# Reshaping a minibinder for a Nocardia TY-Chap protein

We start with a 67-residue minibinder that lays its β-sheet against the helices and loops of our target, a TY-Chap N-terminal domain-containing protein from Nocardia. Every structure and binding outcome here is a computer prediction rather than a measurement.

Target: MTEWARLSTGLAAEMMRLGAGSVLRIGEDRAESPRFAQLRQLDDRIWAELVGDRWLSPAAGAGDDGARMLRAAGWQPPNADHADNWWIEWSWPLPSARYRELAAMIVDGLRDAFGIPDPSALSYVAWDEGDGNRPLELPALGLARQN

Starting binder: MTIKEALEKAIKIARKLLPKSKFEIIKKEQNGITVFYVFPEDSNDPYFLAYLYEDGEIEIYIDEVER

The predicted pose of the binder on its target:
Amino acid sequence: MTEWARLSTGLAAEMMRLGAGSVLRIGEDRAESPRFAQLRQLDDRIWAELVGDRWLSPAAGAGDDGARMLRAAGWQPPNADHADNWWIEWSWPLPSARYRELAAMIVDGLRDAFGIPDPSALSYVAWDEGDGNRPLELPALGLARQN
Amino acid sequence: MTIKEALEKAIKIARKLLPKSKFEIIKKEQNGITVFYVFPEDSNDPYFLAYLYEDGEIEIYIDEVER
Repeated sequence: MTEWARLSTGLAAEMMRLGAGSVLRIGEDRAESPRFAQLRQLDDRIWAELVGDRWLSPAAGAGDDGARMLRAAGWQPPNADHADNWWIEWSWPLPSARYRELAAMIVDGLRDAFGIPDPSALSYVAWDEGDGNRPLELPALGLARQN
Repeated sequence: MTIKEALEKAIKIARKLLPKSKFEIIKKEQNGITVFYVFPEDSNDPYFLAYLYEDGEIEIYIDEVER
């Protein structure tokens, strides 16, 4: 199992544990133009986003090739309603297979569309908006937690 | 059906599907629905899902495919 595959498996497991109000951001920690994914577990759906090129320097963006990959994978294109980010919004409840699918789409997007070379370049932050923004620990990710 | 009865049913199903594995069952309650996820110690596959709706109805789905 590759390091990217370990991240995908761990992300799926952590998403299944997240309660309503939970937010998770996975991204580059020290880049001037950081690439990231963000997801939010709600009562009735899960939102996932990948940063849109509008927010990135040209060198960091997915570009035309990355955009084609993201669309082919099933990501919806950036629009104003989703902060000009790529987005997926699926109804909850979800079977575990759908959580695994979403995790793979997130991780493949970071790896293939953005060209991030190694999960060690990534860190995470997570919190519960429904509980005073209480920080959450997600050890199955195998990533460092940001401040 | 109560949440306790649904959990007992989910455990029985998990034992039939995963007779040699250790597993954890995670309960998630949202939007009037209770869901049980199975985490086998040695794999995230197979997972299964049991819904308990507000009217006491239960549905069982079993994850079948690794991606």

On the binder's first strand, Glu24 forms a salt bridge with target Arg17, while Lys28 and Gln30 hydrogen-bond to the target's backbone. On the second, Ile33 and Val35 lean on target Trp92, and Tyr37 and Phe39 cover target Met16. On the fourth, Asp63 pairs with target Arg100.

Each round mutates the best binder so far, which we call the template.

## Round 1: Gln30→Lys, Asp45→Asn

With lysine at 30 and asparagine at loop position 45, the design ranks far worse, and no reliable complex emerges. In the template, Gln30 hydrogen-bonds to the backbone of target Ala20, Leu42 and Asp43, whereas Asp45 only grazes target Arg100. That makes the lysine the likelier culprit.

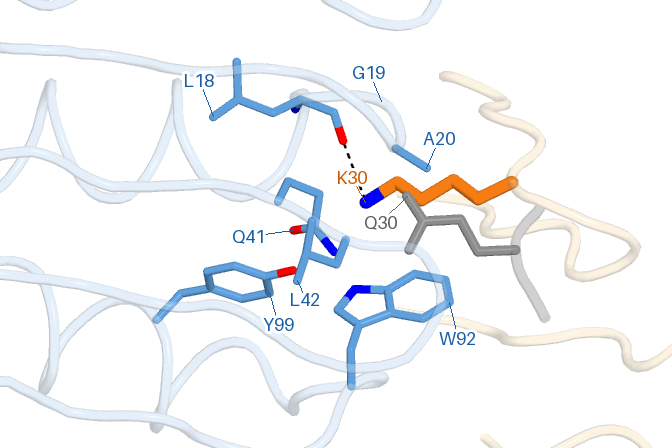
Gln30→Lys near target Ala20, Leu42 and Trp92, with the old side chain gray, the new one orange and target residues blue. The close-ups each come from a single predicted structure, whose polar contacts are dashed; the discussion ignores those that don't recur across predictions.

## Round 2: Tyr47→Phe, Val65→Glu

These two loop mutations are predicted to be neutral, so the template stays. Residue 47 skims target Ser96 with or without its hydroxyl, and neither side chain at 65 makes a lasting contact.

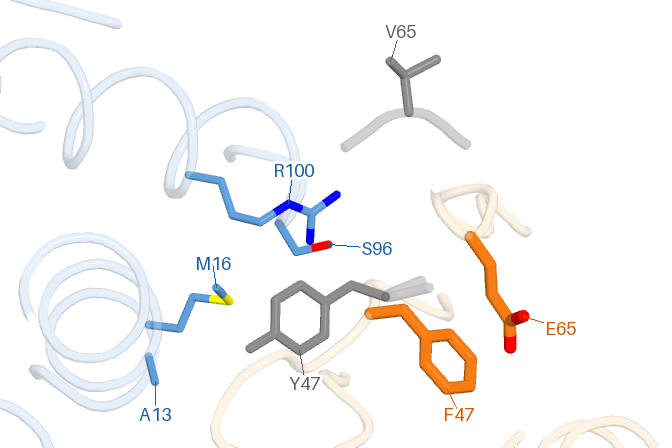
Tyr47→Phe and Val65→Glu, with target Met16, Ser96 and Arg100.

## Round 3: Phe39→Ile, Ser43→Pro, Tyr51→Phe

Together, Ile39, Pro43 and Phe51 rank far better, and all three enter the template. The smaller Ile39 keeps target Ala13 and Met16 but releases Arg17. Pro43 brushes target Met1 and Thr9 and may stiffen its own loop, while Phe51, on the third strand, has no steady partner. These modest shifts don't explain so large a gain.

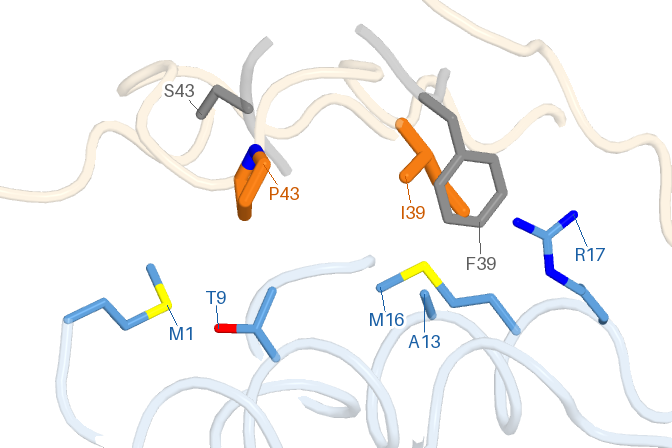
Phe39→Ile and Ser43→Pro, with target Met1, Thr9, Ala13 and Met16.

## Round 4: Gln30→Val, Asn31→Asp, Val65→Trp

This trio underperforms badly in silico, leaving the binder's placement uncertain. Valine is probably too short to match Gln30's reach to target Ala20, Asp43 and Trp92. Asp31 may repel target Asp43 and Asp44, and Trp65 adds bulk where valine now meets target Arg100. Any of them could be responsible.

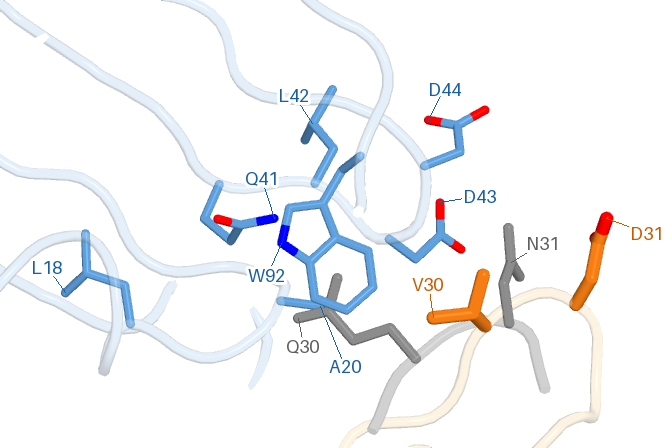
Gln30→Val and Asn31→Asp, with target Ala20, Asp43, Asp44 and Trp92.

## Round 5: Asn31→Trp, Tyr37→Phe

Carrying Trp31 and Phe37, the design is predicted to bind far more weakly and has no convincing docked position. Phenylalanine cannot make Tyr37's hydrogen bond to the backbone of target Leu94. Tryptophan may also crowd a binder loop that previously just reached target Asp43 and Asp44.

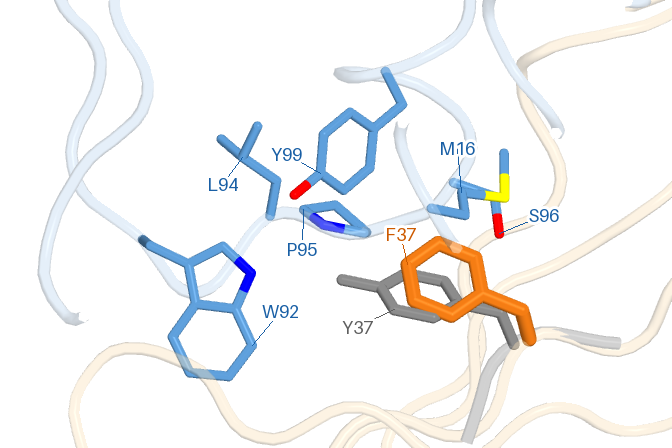
Tyr37→Phe overlaid on the template's pose, with target Met16, Leu94 and Tyr99.

## Round 6: Ile33→Leu, Leu49→Lys

Leucine at 33 with lysine at 49 is predicted to be strongly deleterious. Without a trustworthy complex, we can only infer why. Leucine changes the shape that rests on target Trp92 and Pro93, and lysine brings a charge to where Leu49 makes a backbone hydrogen bond with target Ser96.

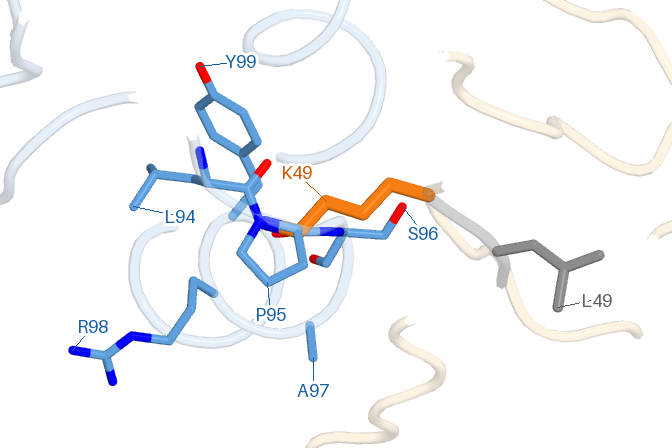
Leu49→Lys overlaid on the template's pose, with target Pro95, Ser96 and Arg98.

## Round 7: Lys28→Ile, Tyr37→Asn, Leu49→Thr

The three mutations rank about level with the template, which we keep. Ile28 still touches target Trp92 but gives up all of lysine's hydrogen bonds. Asn37 bonds to the target backbone at Met16 instead of Leu94, and Thr49 adds packing against target Pro95. Gains may be offsetting losses.

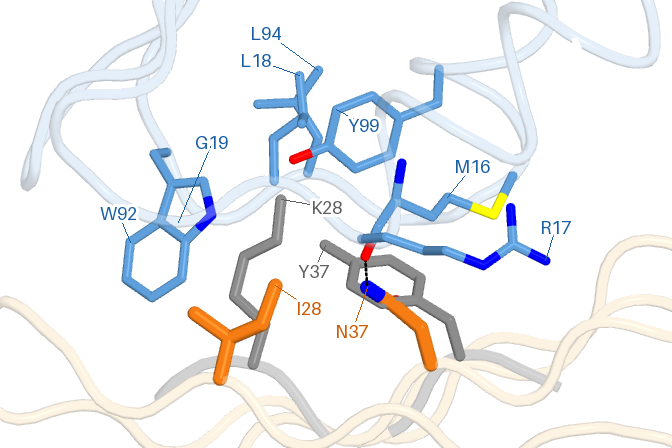
Lys28→Ile and Tyr37→Asn, with target Met16, Trp92, Leu94 and Tyr99.

## Round 8: Ile26→Val, Gln30→Met

With Val26 and Met30 on the first strand, the modelled interface improves, and we carry both forward. Residue 26 rests on target Arg17 either way. Met30 forfeits glutamine's hydrogen bonds but lies against target Ala20, Gln41, Asp43 and Trp92, suggesting that a long, uncharged side chain is enough here.

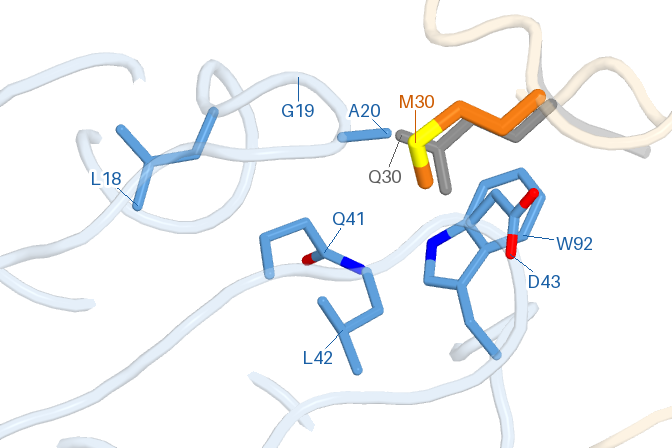
Gln30→Met, with target Ala20, Gln41, Asp43 and Trp92.

## Round 9: Leu49→Thr, Ala50→Leu

This pair of third-strand mutations outperforms the template in silico and is adopted. Where leucine offered one backbone hydrogen bond, the small, polar Thr49 bonds to both backbone and side chain of target Ser96 and nestles against Pro95. Binder Phe51 also settles onto target Leu94 and Pro95. Leu50 makes no steady contact, though it could help indirectly.

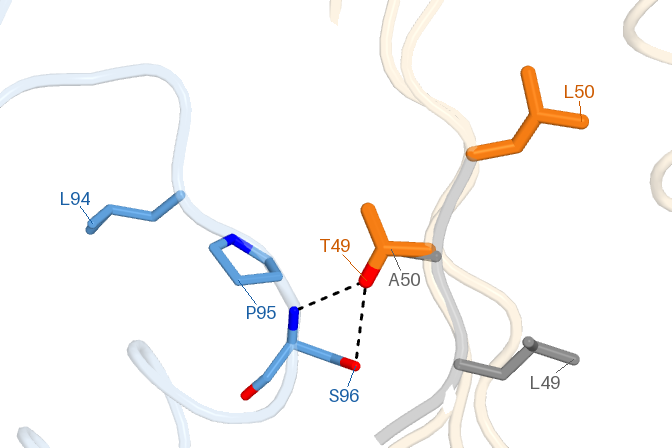
Leu49→Thr and Ala50→Leu, with the old binder overlaid on the new pose beside target Leu94, Pro95 and Ser96.

## Round 10: Lys28→Glu, Tyr37→Phe

Glutamate at 28 with phenylalanine at 37 ranks far worse, and no dependable binding mode appears. Lys28 donates hydrogen bonds to the backbone of target Met15, Met16 and Leu18, whose carbonyl oxygens would probably repel glutamate. Phe37 again lacks the hydroxyl that reaches target Leu94.

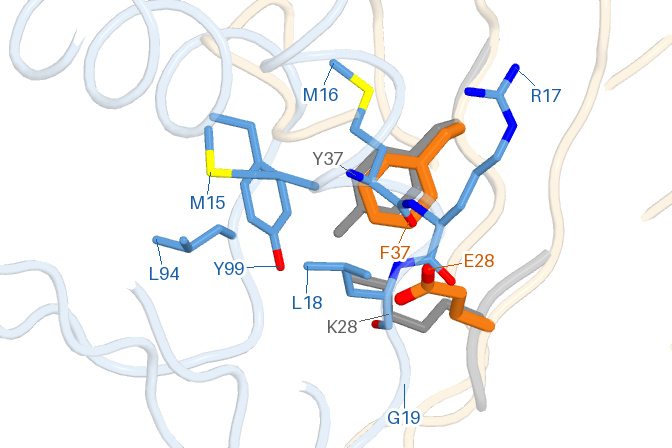
Lys28→Glu and Tyr37→Phe overlaid on the template's pose, with target Met15, Met16, Leu18 and Leu94.

## Round 11: Glu24→Asp, Tyr37→Phe, Asp63→Phe

Under these three mutations, the modelled interface deteriorates sharply. Asp24 preserves the salt bridge to target Arg17, but Phe37 loses target Leu94 and Pro95. Phe63 merely touches target Ala97, without aspartate's hydrogen bonds or its salt bridge to Arg100. The lost polar contacts are a plausible cause.

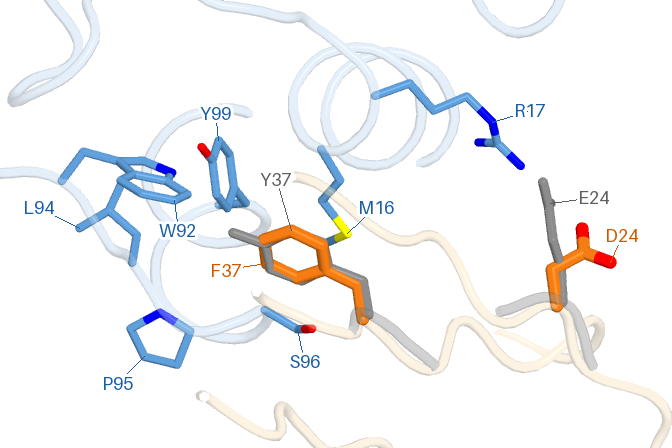
Tyr37→Phe and Glu24→Asp, with target Arg17, Leu94 and Pro95.

## Round 12: Tyr37→Leu, Ile39→Leu, Tyr47→Met

With leucines at 37 and 39 and methionine at 47, binding is predicted to be much weaker. Residues 39 and 47 keep their partners, including target Met16. Leu37, however, loses the bond to target Leu94 and the contact with Pro95, hinting that hydrophobic bulk alone is insufficient there.

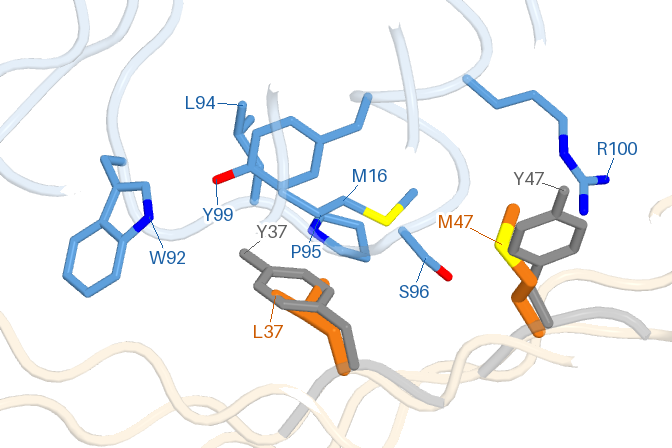
Tyr37→Leu and Tyr47→Met, with target Met16, Leu94, Pro95 and Arg100.

## Round 13: Lys28→Ile, Phe51→Ile

Isoleucine at both 28 and 51 ranks far worse, with no well-defined complex. We remove lysine's hydrogen bonds along with the ring that covers target Pro93, Leu94 and Pro95. Ile28 is tolerated in round 7, so the difference may lie in Ile51 or in the other surrounding mutations.

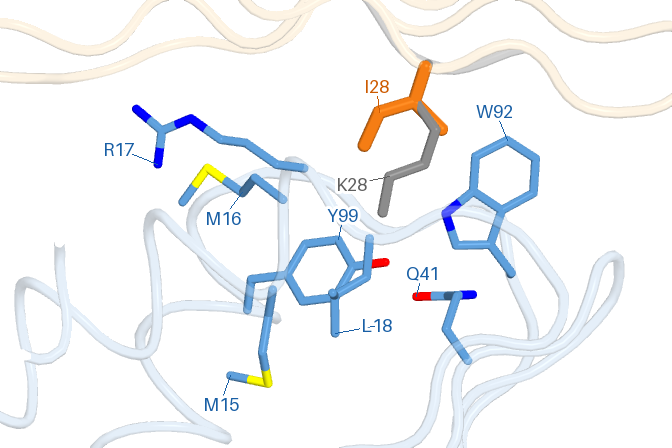
Lys28→Ile overlaid on the template's pose, with target Met15, Met16, Leu18 and Trp92.

## Round 14: Ile33→Trp, Thr49→Leu

Tryptophan at 33 and a return to leucine at 49 underperform heavily in silico. Trp33 still meets target Trp92 and Pro93. Leu49 drops the hydrogen bonds to target Ser96, and binder Phe51 comes away from target Leu94 and Pro95. This mirrors round 9, although tryptophan's bulk may share the blame.

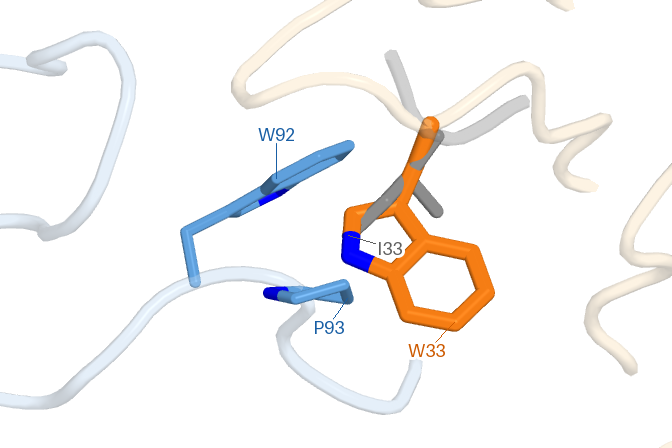
Ile33→Trp, with target Trp92 and Pro93.

## Round 15: Tyr37→Val, Asp63→Ser

Shrinking these two side chains is predicted to be highly deleterious, and the binder cannot be placed reliably. Valine has no hydroxyl for target Leu94 and serine no charge for target Arg100, so two anchors probably weaken at once.

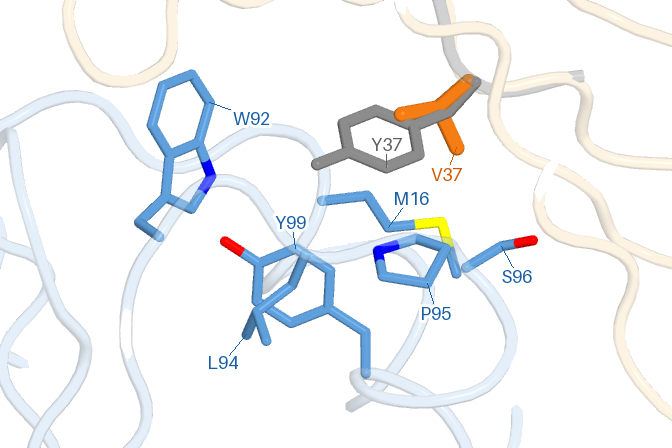
Tyr37→Val overlaid on the template's pose, with target Met16, Leu94 and Tyr99.

## Round 16: Ile33→Val, Pro43→Ile, Tyr47→His

The design with Val33, Ile43 and His47 ranks worse, and the template stays. Residues 33 and 43 retain their partners, but the smaller, more polar histidine no longer reaches target Met16. Binder Asp63 also lets go of target Ser96, and either loss could contribute.

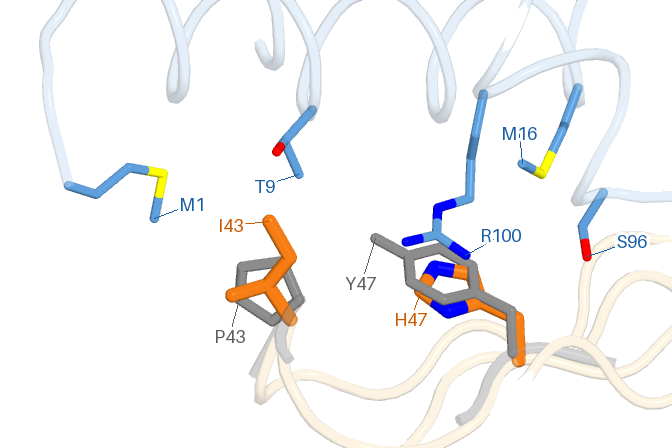
Tyr47→His and Pro43→Ile, with target Met1, Thr9, Met16 and Ser96.

## The resulting binder

The best design comes from round 9 and ranks far better than the start, with a confidently predicted interface. It carries Ile26→Val, Gln30→Met, Phe39→Ile, Ser43→Pro, Leu49→Thr, Ala50→Leu and Tyr51→Phe.

Final binder: MTIKEALEKAIKIARKLLPKSKFEIVKKEMNGITVFYVIPEDPNDPYFTLFLYEDGEIEIYIDEVER

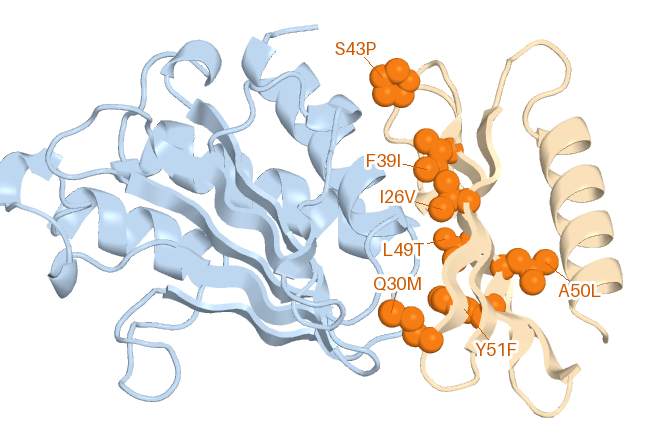
The final complex, with the target pale blue, the binder pale orange and side chains that differ from the start as orange spheres.

## What this target wants

Because the mutations come in groups, lessons about single positions remain inferences. The predictions favor hydrophobic cover over the target's Trp92-to-Pro95 loop, supplied by a long, uncharged Met30, branched Ile33 and Val35, and aromatic Phe51. Binder Ile39 and Tyr47 do the same for target Met16.

They also favor well-placed polar groups: Lys28 for the target backbone around Met16, Tyr37 for that of Leu94, Thr49 for target Ser96, and acids at 24 and 63 for target Arg17 and Arg100. Lys28 and Tyr37 are replaced without predicted cost only when Ile28, Asn37 and Thr49 arrive together.

On the binder, the predictions argue against lysine or valine at 30, an acid at 28, a purely hydrophobic residue at 37, leucine or lysine at 49, and losing the charge at 63.